# Design review of a minibinder against a PTS EIIB type-1 domain

The target is a PTS EIIB type-1 domain-containing protein from Enterobacteriaceae.

Target sequence: MNELKQADIDRLIERVGGRDNIATVSHCITRLRFVLRQPANARLKEIEQLPMVKGCFTNAGPFQMVIGTEVGDYYKAQLDATGKAHTDKEQAKKPLVRT

Starting binder: MKELIEHLKNQKIEPIYFDEDEYRIILKEVSLKQLSSKRYLFTLKYLEGGEEGQGRLIFSRVEVVYDPSKDEFNVYFYDENDKLIFFETTIFFN

This is the structural model for those sequences.
């Protein structure tokens, strides 16, 4: 496991528009997700230059970065750095409506 | 790999699920470009709730596995060291 660098954690926060632009942080198996208050503030080209970013998905919903199986380490570091450590993600996450 | 891409290119857009989260997404475009002998760029454009979105993924190998318990295909993308970098579930081809 490569050791993650705090500088890259801090750069990602800056490049998505700063801590105040991040509403929530979550992850899946391989992707780190930020819900951004102002998605237009995300600096996509600079985000893609970060060494852990293997891809990006951009839309009106969450901003997502493909990290890989080490994503959990990056999630924890982002959660700690943004002060969102006590977001009750499991309570806020609800079953998706299926049709 | 080639079969998945051709299906996505030739179908009317069906909802697909990204990773573990299920959103209704309408695919508009997909493309696959070989960047080198072991690197491919998968690009897609889509609508989600009327808003355009796009994604890019650089990978080396893709594996498609059918899950009969959910009647779904699971698609795994790997880097050139066979490390998993992206996972998604897609609905059935017609």

All structures and effects on binding are computed rather than measured, and reflect how a predicted interface is judged.

1. The first mutant carries E22→K, at a binder loop residue that grazes target R98. It should bind just as the template does, the template being the best design so far, here the starting binder. The lysine finds no steady partner, although binder Y46 gains packing against target F57. The replacement is not kept.

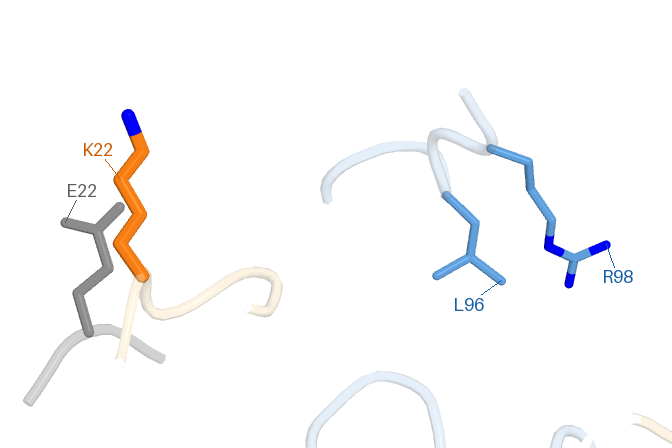
E22→K beside target L96 and R98, with the old side chain gray, the new one orange and target residues blue. In every panel, a dashed line is a polar contact in that particular model; some don't hold up in repeat predictions, and the text doesn't count them.

2. G53→L adds a side chain in binder strand 4, where the glycine lightly contacts target T58 and N59. According to the prediction, this mutant binds worse than the template, and it is dropped. The binder can no longer be placed reliably, perhaps because leucine crowds the strand where it meets the target.

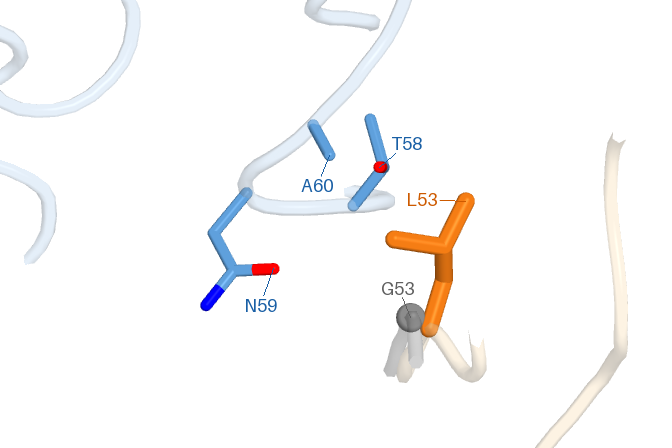
G53→L with target T58, N59 and A60.

3. R24→L replaces a binder loop arginine that has no lasting target contact. With this replacement, the complex is expected to be as stable as before. Leucine makes no steady contact either, so the charge appears dispensable in this template, which stays unchanged.

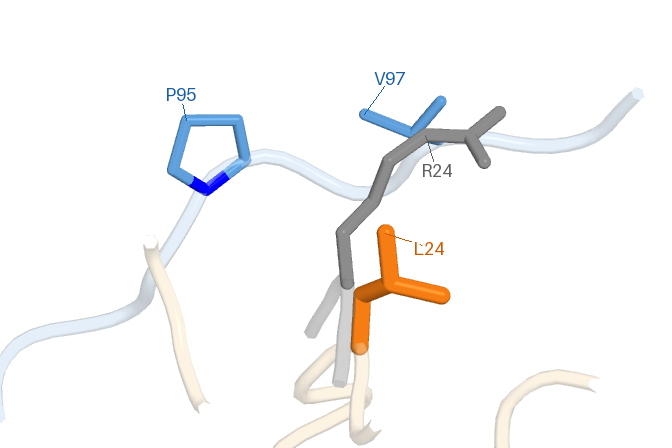
R24→L near target P95 and V97, with the old binder laid onto the new pose.

4. G53→P changes the same binder glycine beside target T58 and N59. Its predicted effect is to weaken the interaction, so glycine stays. The binding arrangement again becomes uncertain. Proline lacks an amide hydrogen and suits strands poorly, but the leucine result suggests a broader need for glycine's small size or backbone freedom.

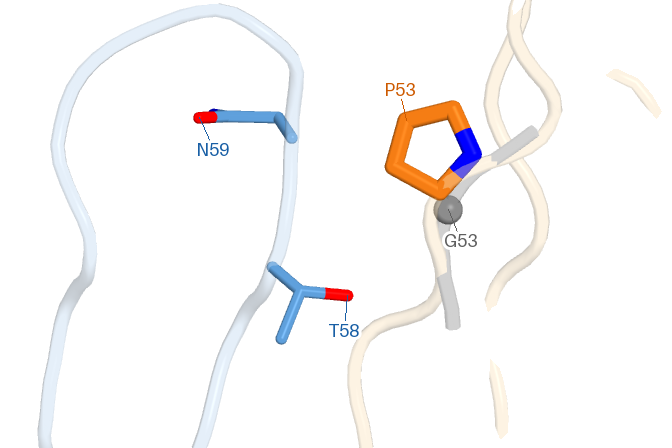
G53→P with target T58 and N59.

5. Q54→D alters a strand 4 residue whose backbone hydrogen-bonds to that of target T58. The mutant should bind as avidly as the template, and it is not kept. The bond survives, probably because it does not involve the side chain. Elsewhere, binder Y46 gains packing against target F57, while binder I85 loses its backbone hydrogen bond to target T30.

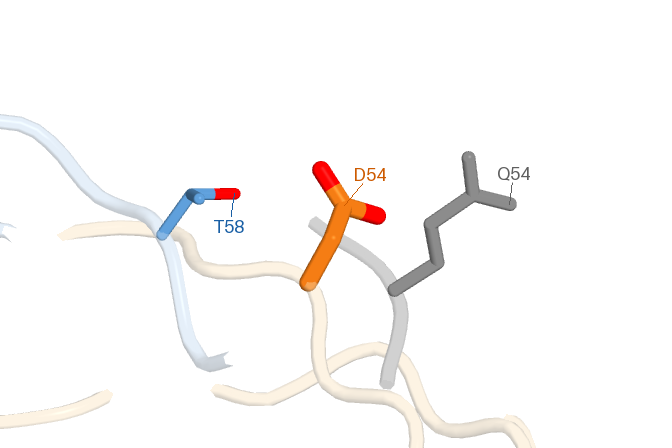
Q54→D with target T58.

6. R56→I removes a strand 4 arginine that forms a salt bridge with target E48 and pairs with the backbone of target C56. The prediction has this mutant binding no differently from the template, so arginine stays. Isoleucine keeps the backbone bond and rests against target E48 and G55, which may make up for the lost salt bridge.

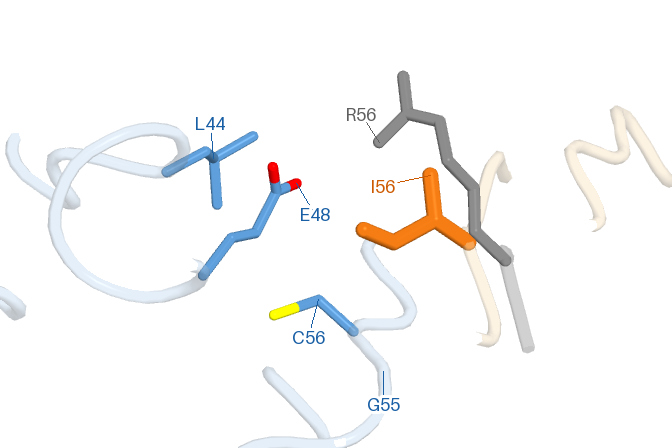
R56→I with target L44, E48, G55 and C56.

7. I58→Y changes a strand 4 residue that pairs with the backbone of target K54. Once the binder acquires it, the complex is predicted to be more stable. Tyrosine preserves the pairing and adds a hydrogen bond to target E48. The gain likely comes from its reach and its hydroxyl, which can engage a carboxylate as isoleucine cannot. This mutant becomes the template.

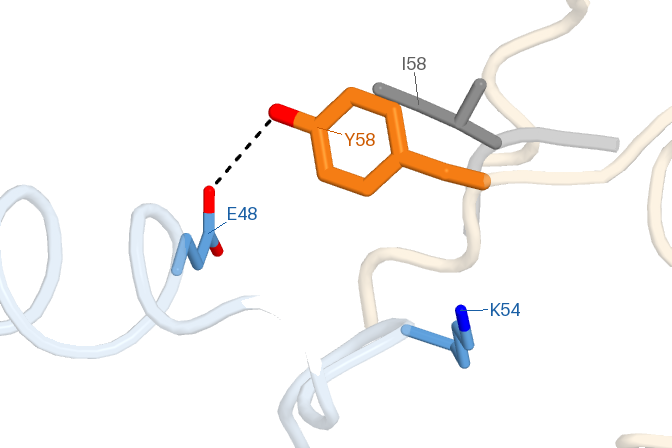
I58→Y with target E48 and K54.

8. S37→K places a positive charge at a binder loop position with no steady target contact. It is predicted to leave the strength of the interaction alone, and it is not carried forward. The binder shifts on the target, but the lysine finds no partner, apparently lying too far away.

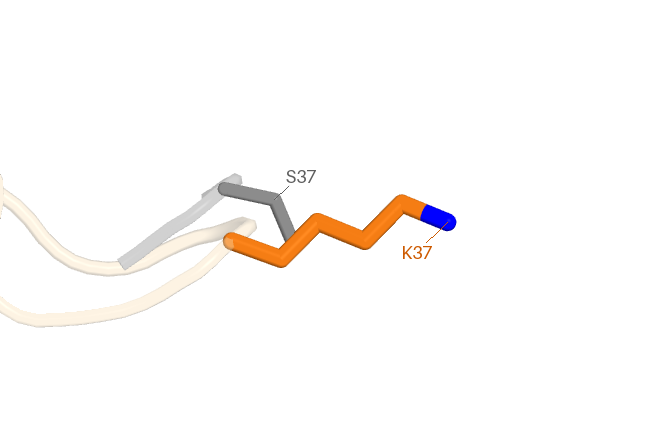
S37→K, with no target residue close enough to draw.

9. E22→D and Y58→I come together. Binder E22 brushes target K94 and V97, while binder Y58 hydrogen-bonds to target E48 and the K54 backbone. The mutant should bind less avidly than the template, and it is dropped. D22 gains a salt bridge with target R98, but I58 retains only the backbone bond. Given mutant 7, losing the tyrosine is the likelier cause.

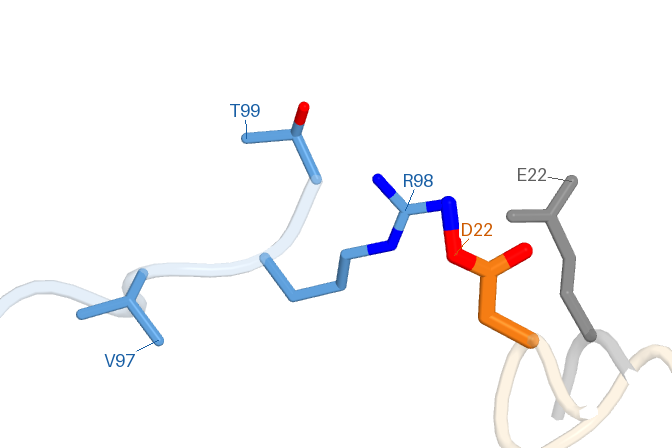
E22→D with target V97, R98 and T99.

10. E52→S removes a charge from strand 4, where the glutamate skims target T58, N59 and A60. According to the prediction, binding is no different from the template's. Serine stays in marginal contact with target N59 and A60, and binder L84 loses its packing against target T69. The charge seems to contribute little, and the template stands.

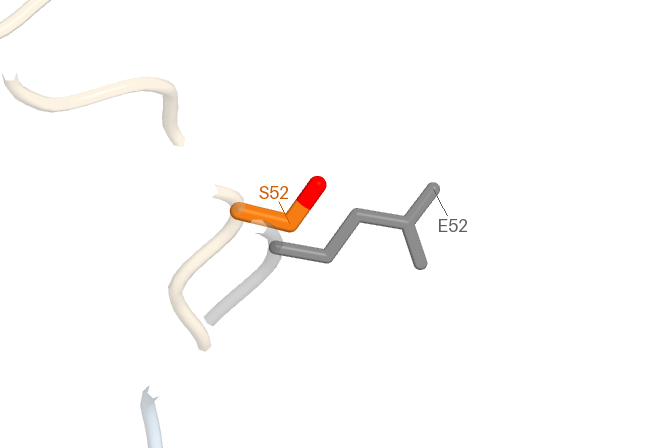
E52→S, with no target residue near enough to show.

11. Y17→E is paired with Y58→I. Binder Y17, in strand 1, has no steady target contact, whereas Y58 bonds to target E48 and the K54 backbone. With both replacements, the complex is expected to be far less stable, and neither is kept. No reliable arrangement emerges from which to read contacts. Beyond the loss of Y58, glutamate at 17 may unsettle the binder's own sheet, but its effect is not isolated.

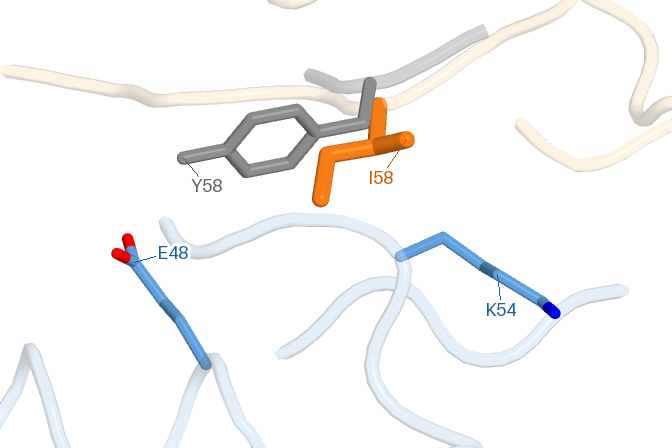
Y58→I with target E48 and K54.

12. E52→D shortens the binder glutamate at the fringe of target T58, N59 and A60. The computed interaction is about as strong as before, so the template is retained. The binder shifts, and aspartate only grazes target N59 and A60. Together with the serine result, this suggests a tolerant position, unlike neighbouring binder G53.

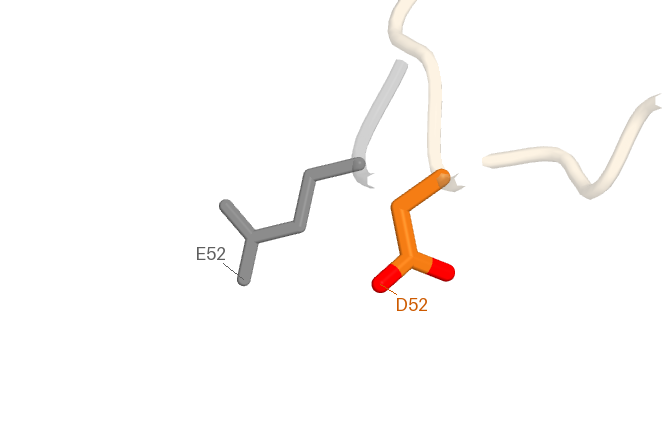
E52→D, with no target residue within drawing distance.

13. E22→P and E88→M remove two binder glutamates. Loop residue E22 lightly touches target K94 and V97, and E88 in strand 6 has no steady target contact. The mutant should bind more avidly than the template, and both replacements are carried forward. P22 lies loosely against target V97, R98 and T99, while M88 finds no partner. Binder Y58 gains packing against target E48, and binder E51 loses it against target A60. Proline may stiffen the loop usefully, but the contacts do not reveal which replacement helps.

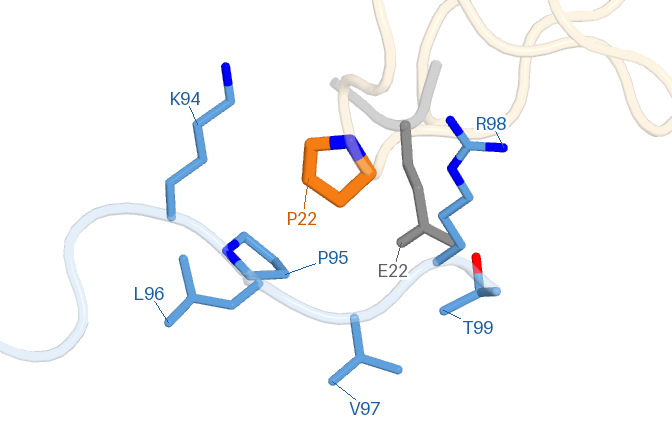
E22→P with target residues K94 through T99.

14. D19→E lengthens a binder loop residue that hydrogen-bonds to target T30 and forms a salt bridge with target R31. The prediction has this mutant binding better than the template, which it replaces. Glutamate keeps both interactions and also nestles against T30, while binder R56 gains packing against target E48. The extra methylene plausibly improves the fit while holding the charge near R31.

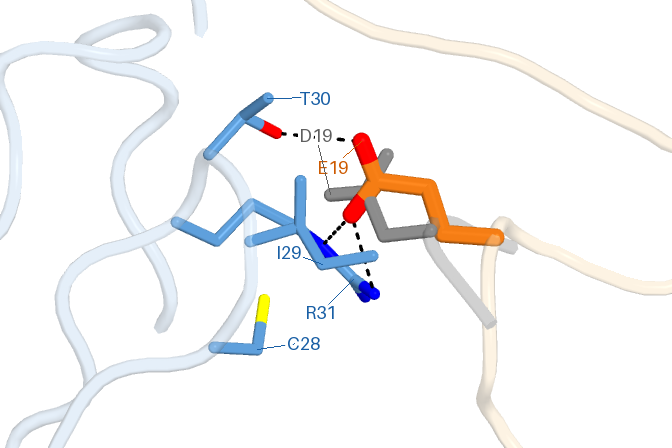
D19→E with target C28, I29, T30 and R31.

15. Q54→H comes with P68→K. Binder Q54 pairs with the backbone of target T58, and binder P68 sits in a loop without steady target contact. Assuming the binder acquires both, the modelled complex is more stable, and this mutant becomes the template. H54 keeps the backbone bond, and K68 gains no partner. The new contacts arise elsewhere: binder Y17 lies against target R98, binder E19 makes a backbone hydrogen bond to R98, and binder P22 pairs with the backbone of target T99. Binder D79 loses a salt bridge with target K54. Closer engagement of the target's tail may explain the gain, though neither replacement can be credited alone.

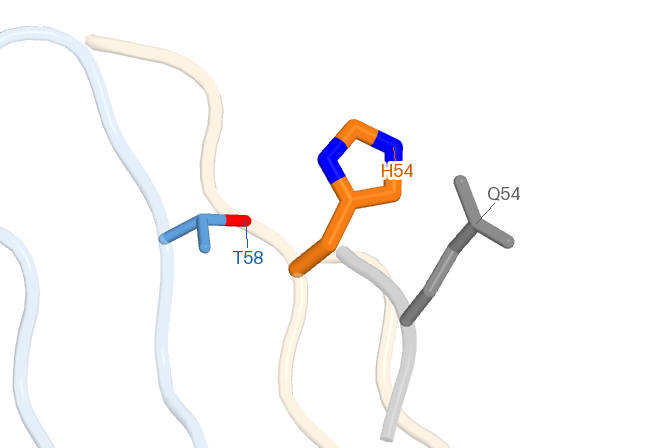
Q54→H with target T58.

16. Y17→D and N81→W replace the binder tyrosine lying against target R98 and a binder loop asparagine with no steady target contact. Together they are predicted to weaken the interaction, and both are dropped. W81 reaches target M1, but D17 has no lasting contact, and the backbone bonds from binder E19 and P22 to the target's tail disappear. An aromatic face probably supports R98 better than a short carboxylate does, although tryptophan may share the blame.

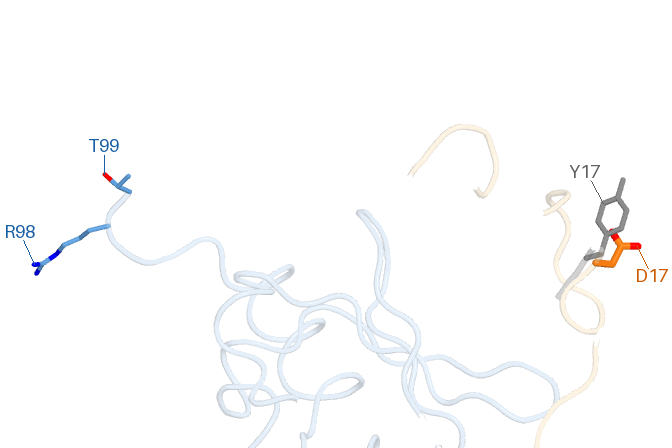
Y17→D with target R98 and T99.

17. R24→D reverses the charge of a binder loop residue that now grazes target T99. The mutant should bind less avidly than the template, so arginine stays. D24 makes no steady contact, Y17 loses its packing against target R98, and E19 and P22 lose their backbone bonds to the tail. Since leucine is tolerated in the starting binder, the acid itself may be the problem, perhaps distorting the loop or repelling the target's terminal carboxylate.

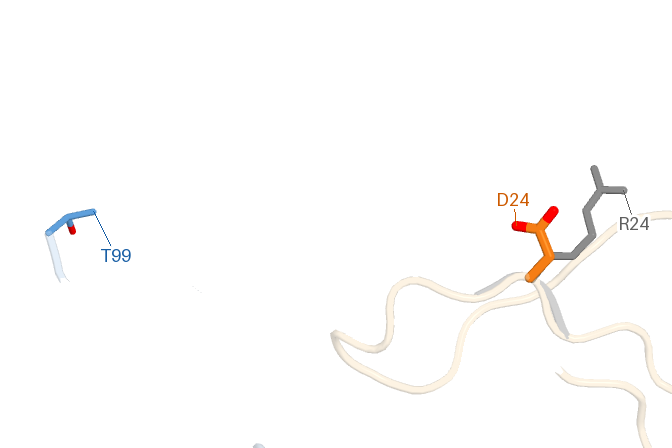
R24→D with target T99.

The best design overall is mutant 15, which is predicted to bind far better than the starting binder, with a confidently modelled interface. It carries D19→E, E22→P, Q54→H, I58→Y, P68→K and E88→M.

Final binder: MKELIEHLKNQKIEPIYFEEDPYRIILKEVSLKQLSSKRYLFTLKYLEGGEEGHGRLYFSRVEVVYDKSKDEFNVYFYDENDKLIFFMTTIFFN

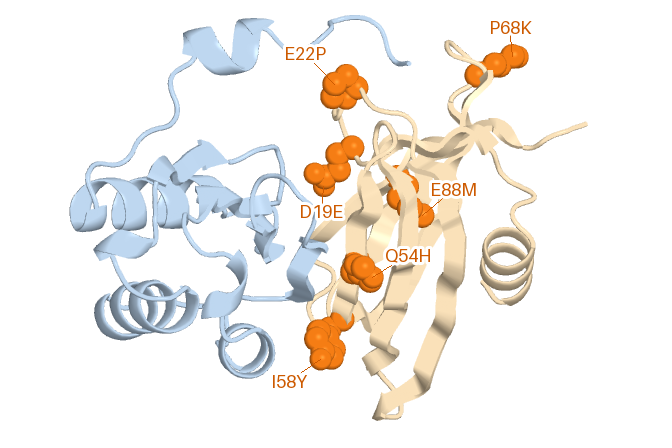
The final complex, with the target pale blue, the binder pale orange and side chains that differ from the start as orange spheres.

The predictions favor a binder that pairs with the target's strand, through backbone bonds from binder positions 54, 56 and 58 to target T58, C56 and K54. Positions 54 and 56 accept some variety, while 53 prefers glycine. The clearest gains are tyrosine at 58, which reaches target E48, and glutamate at 19, which engages target T30 and R31.

In the modelled interface, binder F18, L44, Y46 and F86 gather around target F57, binder L57 covers target V66, and binder F87 covers target I29. Binder D21 forms salt bridges with target R31 and R33, as binder K83 does with target E70. These positions appear to need hydrophobic and complementary charged side chains respectively, though no mutant tests them.

Contact with the target's tail also appears favored, with an aromatic residue at binder 17 and proline at 22, but that evidence comes from paired replacements. The predictions argue against leucine or proline at 53, a return to isoleucine at 58, aspartate at 24 and, less certainly, an acidic residue at 17.